# Shaping a minibinder against a Pseudomonas nucleotidyltransferase domain

We begin with a 63-residue minibinder that the prediction cannot place on its target with any confidence. The target is a polymerase beta nucleotidyltransferase domain-containing protein from Pseudomonas, and our sequence may cover just one domain of it.

Target: MKKLDITIIKNAQRETAKLEFDRATSTLSIAFADGTQKTYSDIDIYVCFGLLRRDFNEVTFLCKGSKVNVYPSAMASQMSSGLVAYEVTMGEPDAKLVRIFDYEENNLTNDINEQIVYRNKWAESLQSH

Starting design: QKVKLKYEGPFELNTVELKSGEIVSVLIDQNDDGSFEAYVFAKDFNAKLEGKTLEEIEEMLNQ

Predicted starting complex, target first:
């Protein structure tokens, strides 16, 4: 079990939320400052984070894993449970590996499907020649 | 140049150059018993390394 603090925006205010996660069981838990707690288990921790973001859609999660242009490859999912993922730029085949819970405040989404769509568009942008 | 790794917290991500000249990412985490796991993300391979110390993992990467 690993513990990590993240920054969120909830009710228009920045606050700290406490994460706990376990790669072996693909389990992610969050505790908010008001004492609310939720636990998720799925195929990897990145999907758990997607379910968390969907459930708390009015909360902004200031994490690199929330960026529209960040998504784990199949290998990053298998090896890290999606704790690292690739940040991509349209038309550029080289991607940067980032930690999903590192701080980020720009280009965020709570909809993992938007991230999947972006990843697919990126892959299509590389098929010329 | 010899590979040196840094671990300052959970899931520390390093970028290192192997002897081949290849630049790889190494994700490092510490187990409850104090040993380390390292996941290597390279263009043509992926590997899991284990060591009691970071130095042991550095030695594996320098081979």
């Amino acid at each position: 079990m690993k513990k990590l603090d993240i920054t969120i925006i909830k009710n228009a205010q920045r606050e700290t939320a406490k994460l706990e996660f376990d790669r072996a069981t693909s389990t992610l838990s969050i505790a908010f400052a008001d004492g609310t707690q939720k636990t998720y288990s799925d195929i990897d921790i990145y999907v758990c984070f997607g379910l968390l973001r969907r459930d708390f859609n009015e909360v902004t999660f200031l994490c690199k894993g929330s960026k529209v242009n960040v998504y784990p490859s199949a290998m990053a999912s298998q090896m890290s449970s999606g704790l690292v993922a690739y940040e991509v730029t349209m038309g550029e085949p080289d991607a940067k590996l980032v930690r999903i819970f590192d701080y980020e405040e720009n280009n965020l989404t709570n909809d993992i499907n938007e991230q999947i769509v972006y990843r697919n568009k990126w892959a299509e942008s590389l098929q010329s020649h | 140049q010899k590979v040196k790794l840094k671990y300052e917290g959970p899931f520390e991500l390093n970028t290192v150059e192997l002897k081949s000249g290849e630049i790889v990412s190494v994700l490092i985490d510490q187990n409850d018993d104090g040993s380390f796991e390292a996941y290597v993300f390279a263009k043509d391979f992926n590997a899991k390394l284990e060591g009691k110390t970071l130095e042991e993992i550095e030695e594996m990467l320098n081979q």

Every structure and binding effect here is computed rather than measured. We compare each mutant with the best design so far, the current lead.

## The binder's loop and central strands

P10E/D29Y is predicted to have essentially no effect on binding. A rigid proline in a binder loop becomes a flexible acid, and an acid on strand 2 becomes an aromatic. The placement stays uncertain, so we have no contacts to interpret, and we keep the starting design.

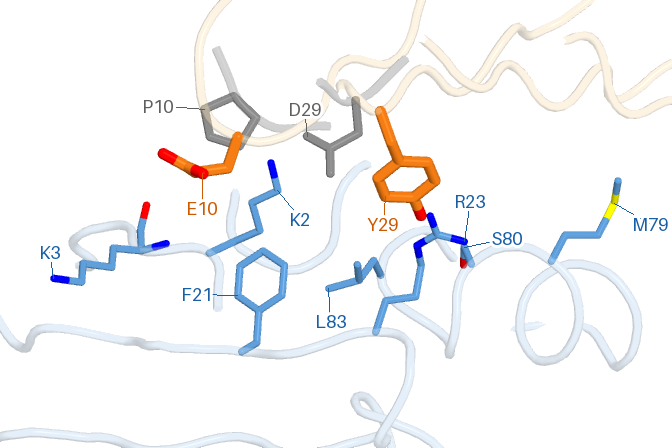
P10E/D29Y, with old side chains in gray, new ones in orange, and target residues including K2, F21 and R23 in blue. Only one of the repeated predictions is pictured each time, with dashes for its possible hydrogen bonds; some don't hold up in repeat predictions, and the text doesn't count them.

The predicted effect of D29A/N31S on affinity is detrimental. Both swaps shorten polar side chains on strand 2, and one removes a charge. Without a reliable pose we cannot say why that hurts, and neither swap is kept.

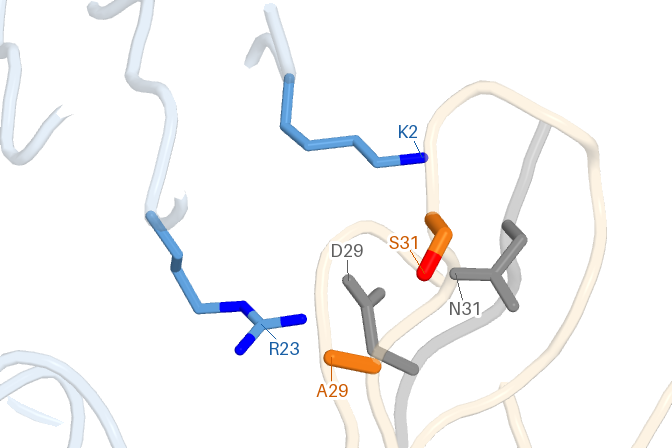
D29A/N31S with target K2 and R23.

For F11W/L13F, the computed effect on binding is unfavorable. These swaps enlarge two hydrophobic side chains, in the loop and on strand 1. The binder still finds no definite seat, so contacts offer no explanation, and the starting design remains the current lead.

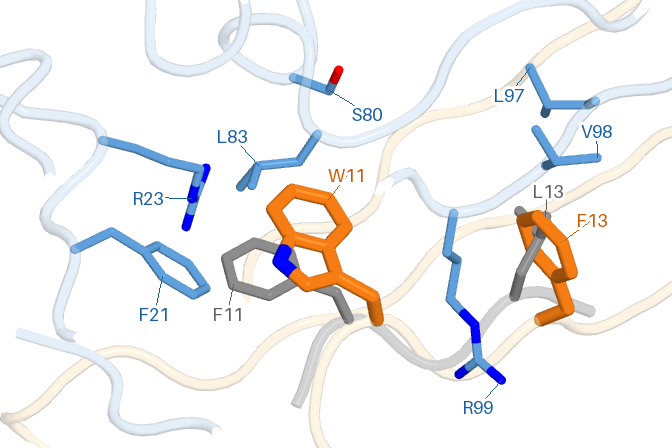
F11W/L13F with target residues including F21, L83, L97 and R99.

Y39A in the binder greatly strengthens predicted binding to the target. We now have a credible pose, with A39 on strand 3 resting against target M79. Perhaps the tyrosine, with its polar hydroxyl, is hard to accommodate beside that greasy methionine, though we have no reliable earlier pose to check. This mutant becomes the current lead.

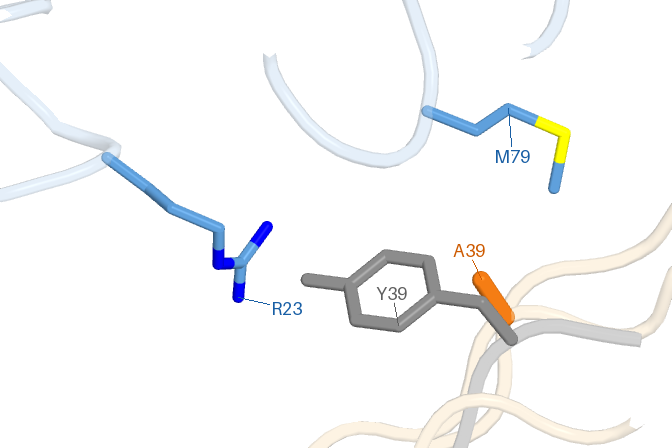
Y39A with target R23 and M79.

## Strand 2 and target R23

The modelled interaction between the target and the D29G/Q30D mutant suffers badly. In the current lead, binder D29 lies against target R23 and forms salt bridges with both it and target K2, while binder Q30 makes a backbone hydrogen bond to K2. Glycine loses both bridges and only grazes R23.

The new D30 picks up a salt bridge to K2 and a backbone hydrogen bond to R23, and binder N31, D32 and K48 gain polar contacts, although binder P10 loses its bond to K2. The replacements apparently cannot match one well-placed acid, and glycine may also loosen the strand. We drop both swaps.

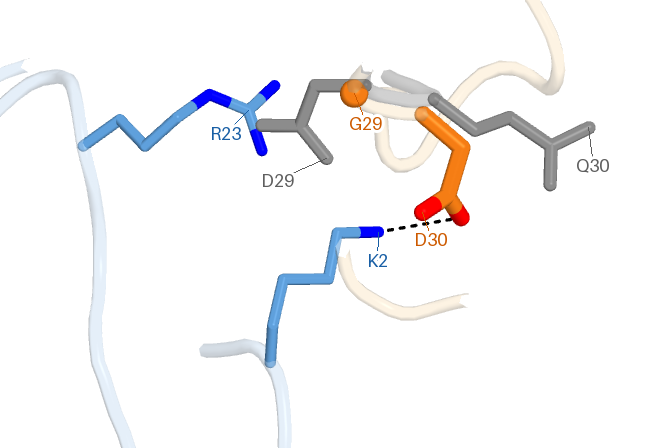
D29G/Q30D with target K2 and R23.

L27F/K52M is predicted to improve binding. Binder L27 touches target S80 and V84, and phenylalanine keeps those contacts while reaching target R23 and L83. Binder F41 also gains target M75, while binder F11 loses a backbone hydrogen bond to target R99. Position 52, on strand 4, makes no lasting contact before or after. The broader ring at 27 is thus the likelier cause, but the swaps are not tested apart, and both go forward.

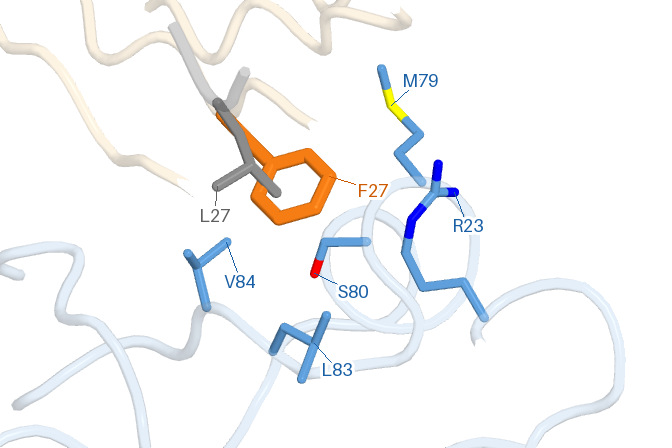
L27F among target R23, M79, S80, L83 and V84.

The expected effect of F27W/F41S on affinity is severely detrimental. Tryptophan at 27 loses touch with target L83. On strand 3, binder F41 covers target M75, A76, M79, V84 and L97, and serine trades that whole hydrophobic patch for a hydrogen bond to target Y86. Binder N46 also leaves M79. New hydrogen bonds from binder Y7 and D32 do not rescue the mutant. Lost packing, an oversized ring or both may be responsible, and the current lead stands.

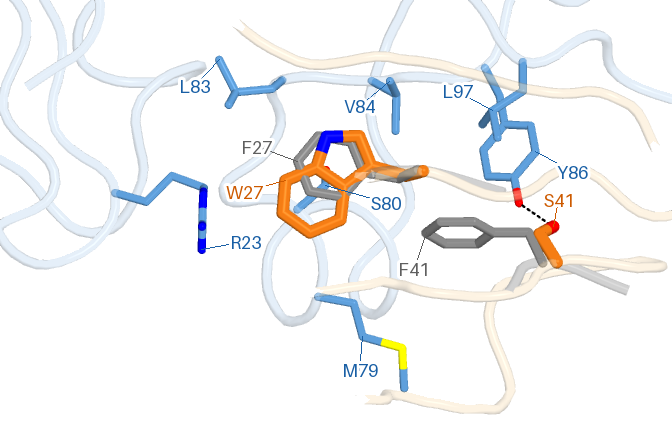
F27W/F41S with target residues including L83, V84, Y86 and L97.

## The loop at target F21 and F101

For F11Y, the predicted effect on binding is unfavorable. Binder F11 nestles among target F21, L83, R99 and F101. Tyrosine adds a hydrogen bond to the L83 backbone but loses F101. Farther off, binder Y7 gains a hydrogen bond to target K2, binder F41 loses target M79, and binder K48 comes near the like charge of target R23. This single swap suggests that the hydroxyl disturbs the fit more than its bond repays, so F11 stays.

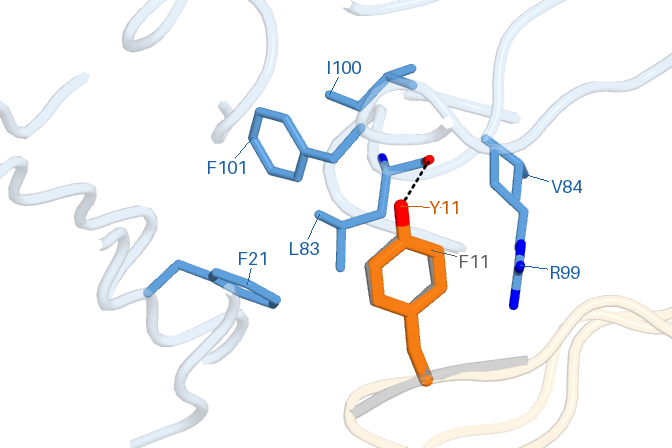
F11Y with target residues including F21, L83, R99 and F101.

## The strands over target M79 and S80

E37Y/N46H in the binder strengthens computed binding to the target. On strand 3, E37 gives up a salt bridge with target R23, and the tyrosine instead lies against R23 and target M79 and hydrogen-bonds to the M79 backbone. On strand 4, histidine at 46 touches target M75 and M79, just as asparagine does.

Binder K48 now reaches M79 too, while binder F41 leaves both methionines and binder D29 packs less against R23. A ring that covers surface and satisfies a backbone group may be worth more than the salt bridge, though H46 could contribute. Both swaps join the current lead.

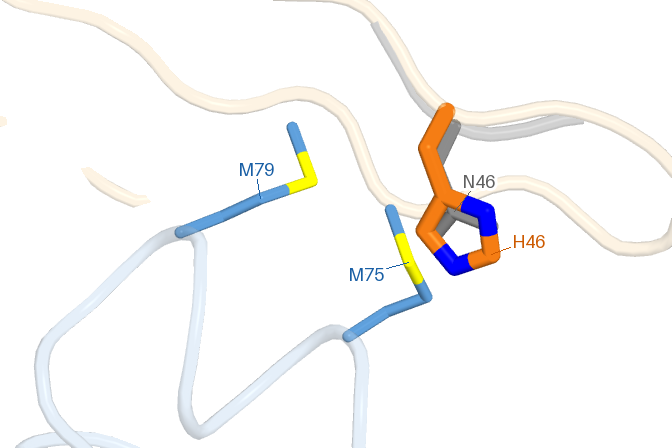
N46H beside target M75 and M79.

The predicted interaction between the target and the F27Y mutant is essentially unaffected. Either ring contacts target R23, S80, L83 and V84, so there seems to be room for the hydroxyl. Binder P10 and D29 lose their polar links to target K2, and binder N31 loses its hydrogen bond to R23, with no evident net cost. We keep F27.

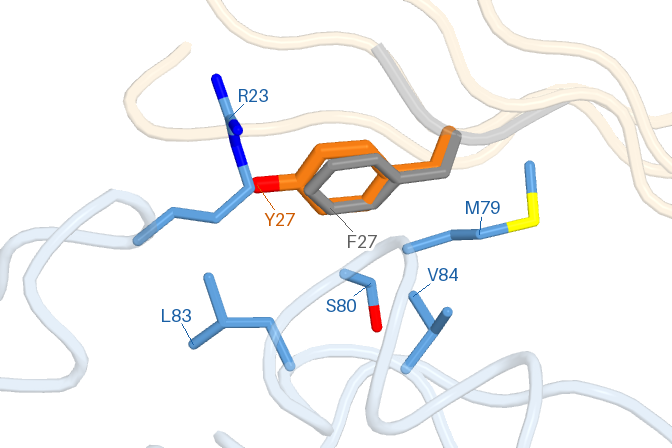
F27Y among target R23, M79, S80, L83 and V84.

F27S/Y37L is predicted to weaken binding. Serine replaces the broad packing of binder F27 with a hydrogen bond to target S80. Leucine at 37 still touches target R23 but loses both the packing and the backbone bond at target M79. Binder F11 shifts too, leaving target F21 and gaining contacts with target V84 and R99. The smaller side chains probably cover too little of this surface, and we keep neither.

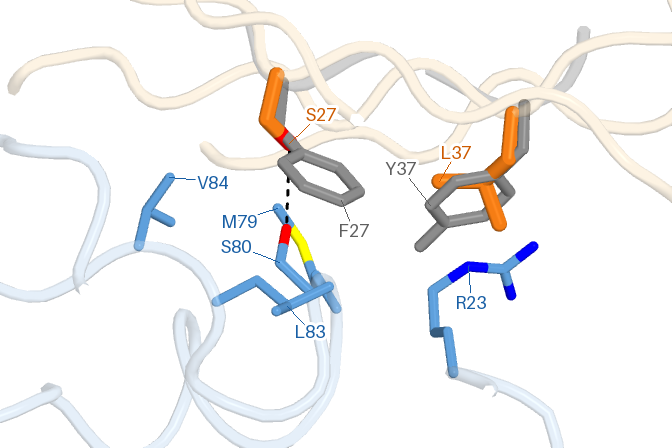
F27S/Y37L with target R23, M79, S80, L83 and V84.

## The loop and the neighboring strands

The computed effect of P10Q/F27W on affinity is strongly detrimental. Binder P10 fits against target K2, L4 and F21 and makes a backbone hydrogen bond to K2. Glutamine exchanges all of that for a bond to the backbone of target K3. W27 keeps the same partners as phenylalanine, and binder F11 regains its backbone bond to target R99. Losing proline's compact, rigid ring is a plausible cause, but tryptophan may share the blame. The current lead is unchanged.

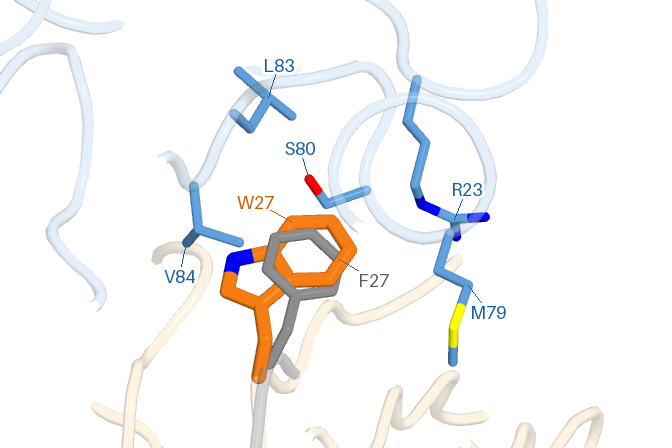
F27W among target R23, M79, S80, L83 and V84.

For Y7E/F11I, the expected effect on binding is highly unfavorable. Binder Y7 only brushes target K2, and glutamate there holds no contact. Isoleucine at 11 keeps target F21, L83 and R99 and adds a backbone hydrogen bond to R99, but it misses target F101. Next door, binder P10 loses F21 and binder E12 loses its salt bridge with R99. Both replacements for F11 give up F101, which suggests that this contact matters, although Y7E may add to the damage here. We discard the pair.

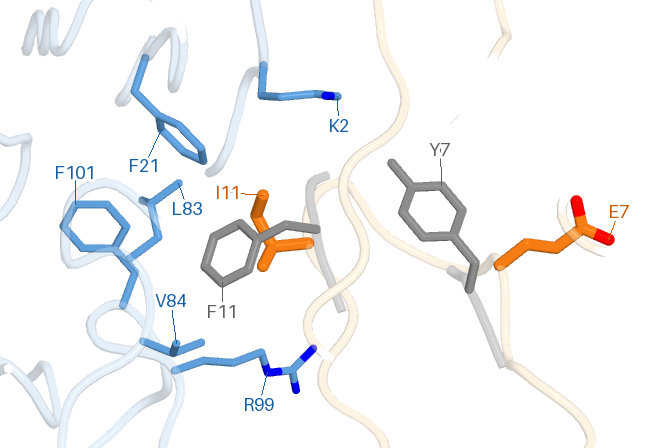
Y7E/F11I with target residues including K2, F21, R99 and F101.

F27W/K48Y in the binder sharply weakens predicted binding to the target. W27 again keeps the partners of F27. On strand 4, K48 lies against target M79, which the tyrosine scarcely reaches. Those small contact changes do not explain so large a loss. Every mutant carrying W27 fares far worse, so we may suspect that its double ring fits poorly, but it always comes with another swap. Neither change is kept.

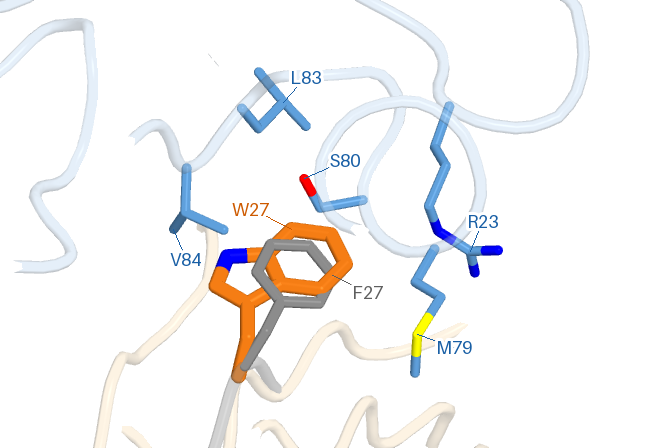
F27W with target R23, M79, S80, L83 and V84.

## The methionine patch, target M75 and M79

The modelled interaction between the target and the A39F/H46S mutant is about unchanged. Phenylalanine at 39 keeps alanine's contact with target M79 and adds target M75, which binder F41 also regains. Serine at 46 gives up histidine's hold on both methionines and only skims M75, and binder K48 leaves M79. Gains and losses may cancel, and the current lead stays.

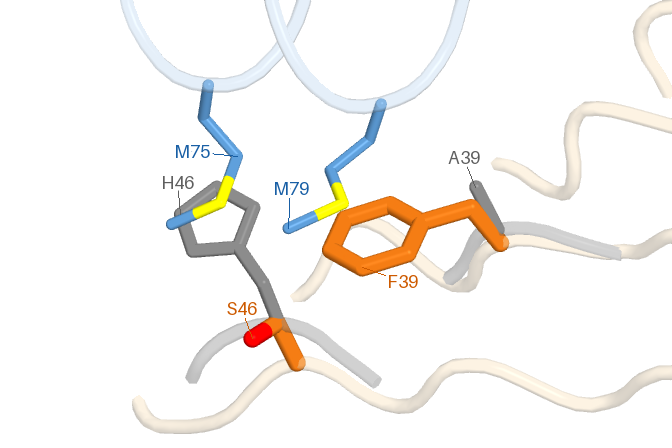
A39F/H46S beside target M75 and M79.

E12D/A39F is predicted to have no appreciable effect on binding. The shorter acid on strand 1 preserves the salt bridge with target R99. Binder F39 again touches both target methionines and binder F41 gains M75, while binder H46 and K48 lose M79, so packing seems merely redistributed. Since a ring is tolerated at 39 in this background, size alone may not explain the earlier gain from removing tyrosine. We carry neither swap forward.

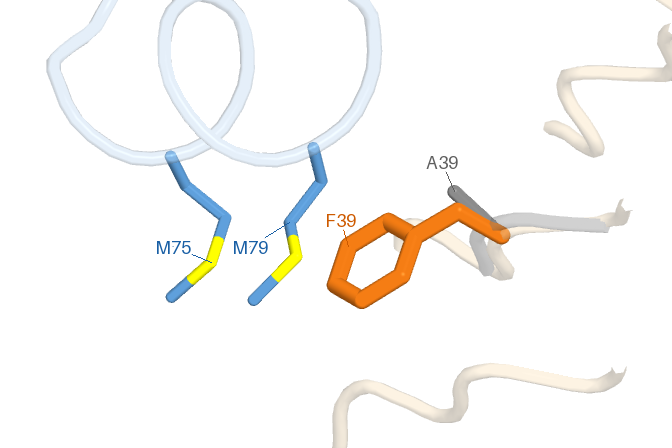
A39F beside target M75 and M79.

## The whole interface

The best design overall is L27F/E37Y/Y39A/N46H/K52M. It has a confidently modelled interface and is predicted to bind far better than the starting design.

Final design: QKVKLKYEGPFELNTVELKSGEIVSVFIDQNDDGSFYAAVFAKDFHAKLEGMTLEEIEEMLNQ

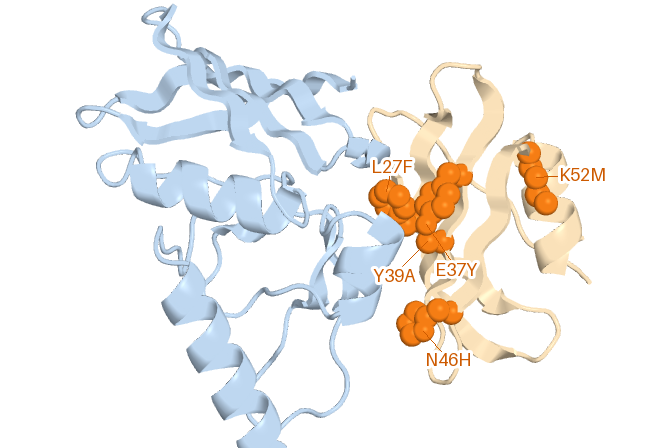
The final complex, with the target in pale blue, the binder in pale orange, and side chains that differ from the start as orange spheres.

So what does this target want? In the binder's loop, the predictions favor proline at 10, against target K2, L4 and F21, and phenylalanine at 11, reaching target F101. On strand 1, either acid at 12 can pair with target R99, and leucine at 13 covers target V84 and L97 through R99.

On strand 2, they favor phenylalanine or tyrosine at 27, over target R23, S80, L83 and V84. Aspartate at 29 bridges target K2 and R23, supported by hydrogen bonds from binder Q30 and N31.

Around the target's methionines, the favored arrangement is tyrosine at 37, alanine at 39 (with phenylalanine tolerated), histidine at 46 and lysine at 48. Beside them, binder F41 covers target A76, V84 and L97.

The clearest things to avoid are tyrosine at 11 and, at least in the starting background, at 39. Paired swaps also argue, less directly, against tryptophan at 27, against replacing binder P10 or D29, and against shrinking the rings at 11, 27, 37 and 41. Above all, the predictions favor keeping well-fitted nonpolar packing, because mutants that trade it for a new hydrogen bond repeatedly fare worse.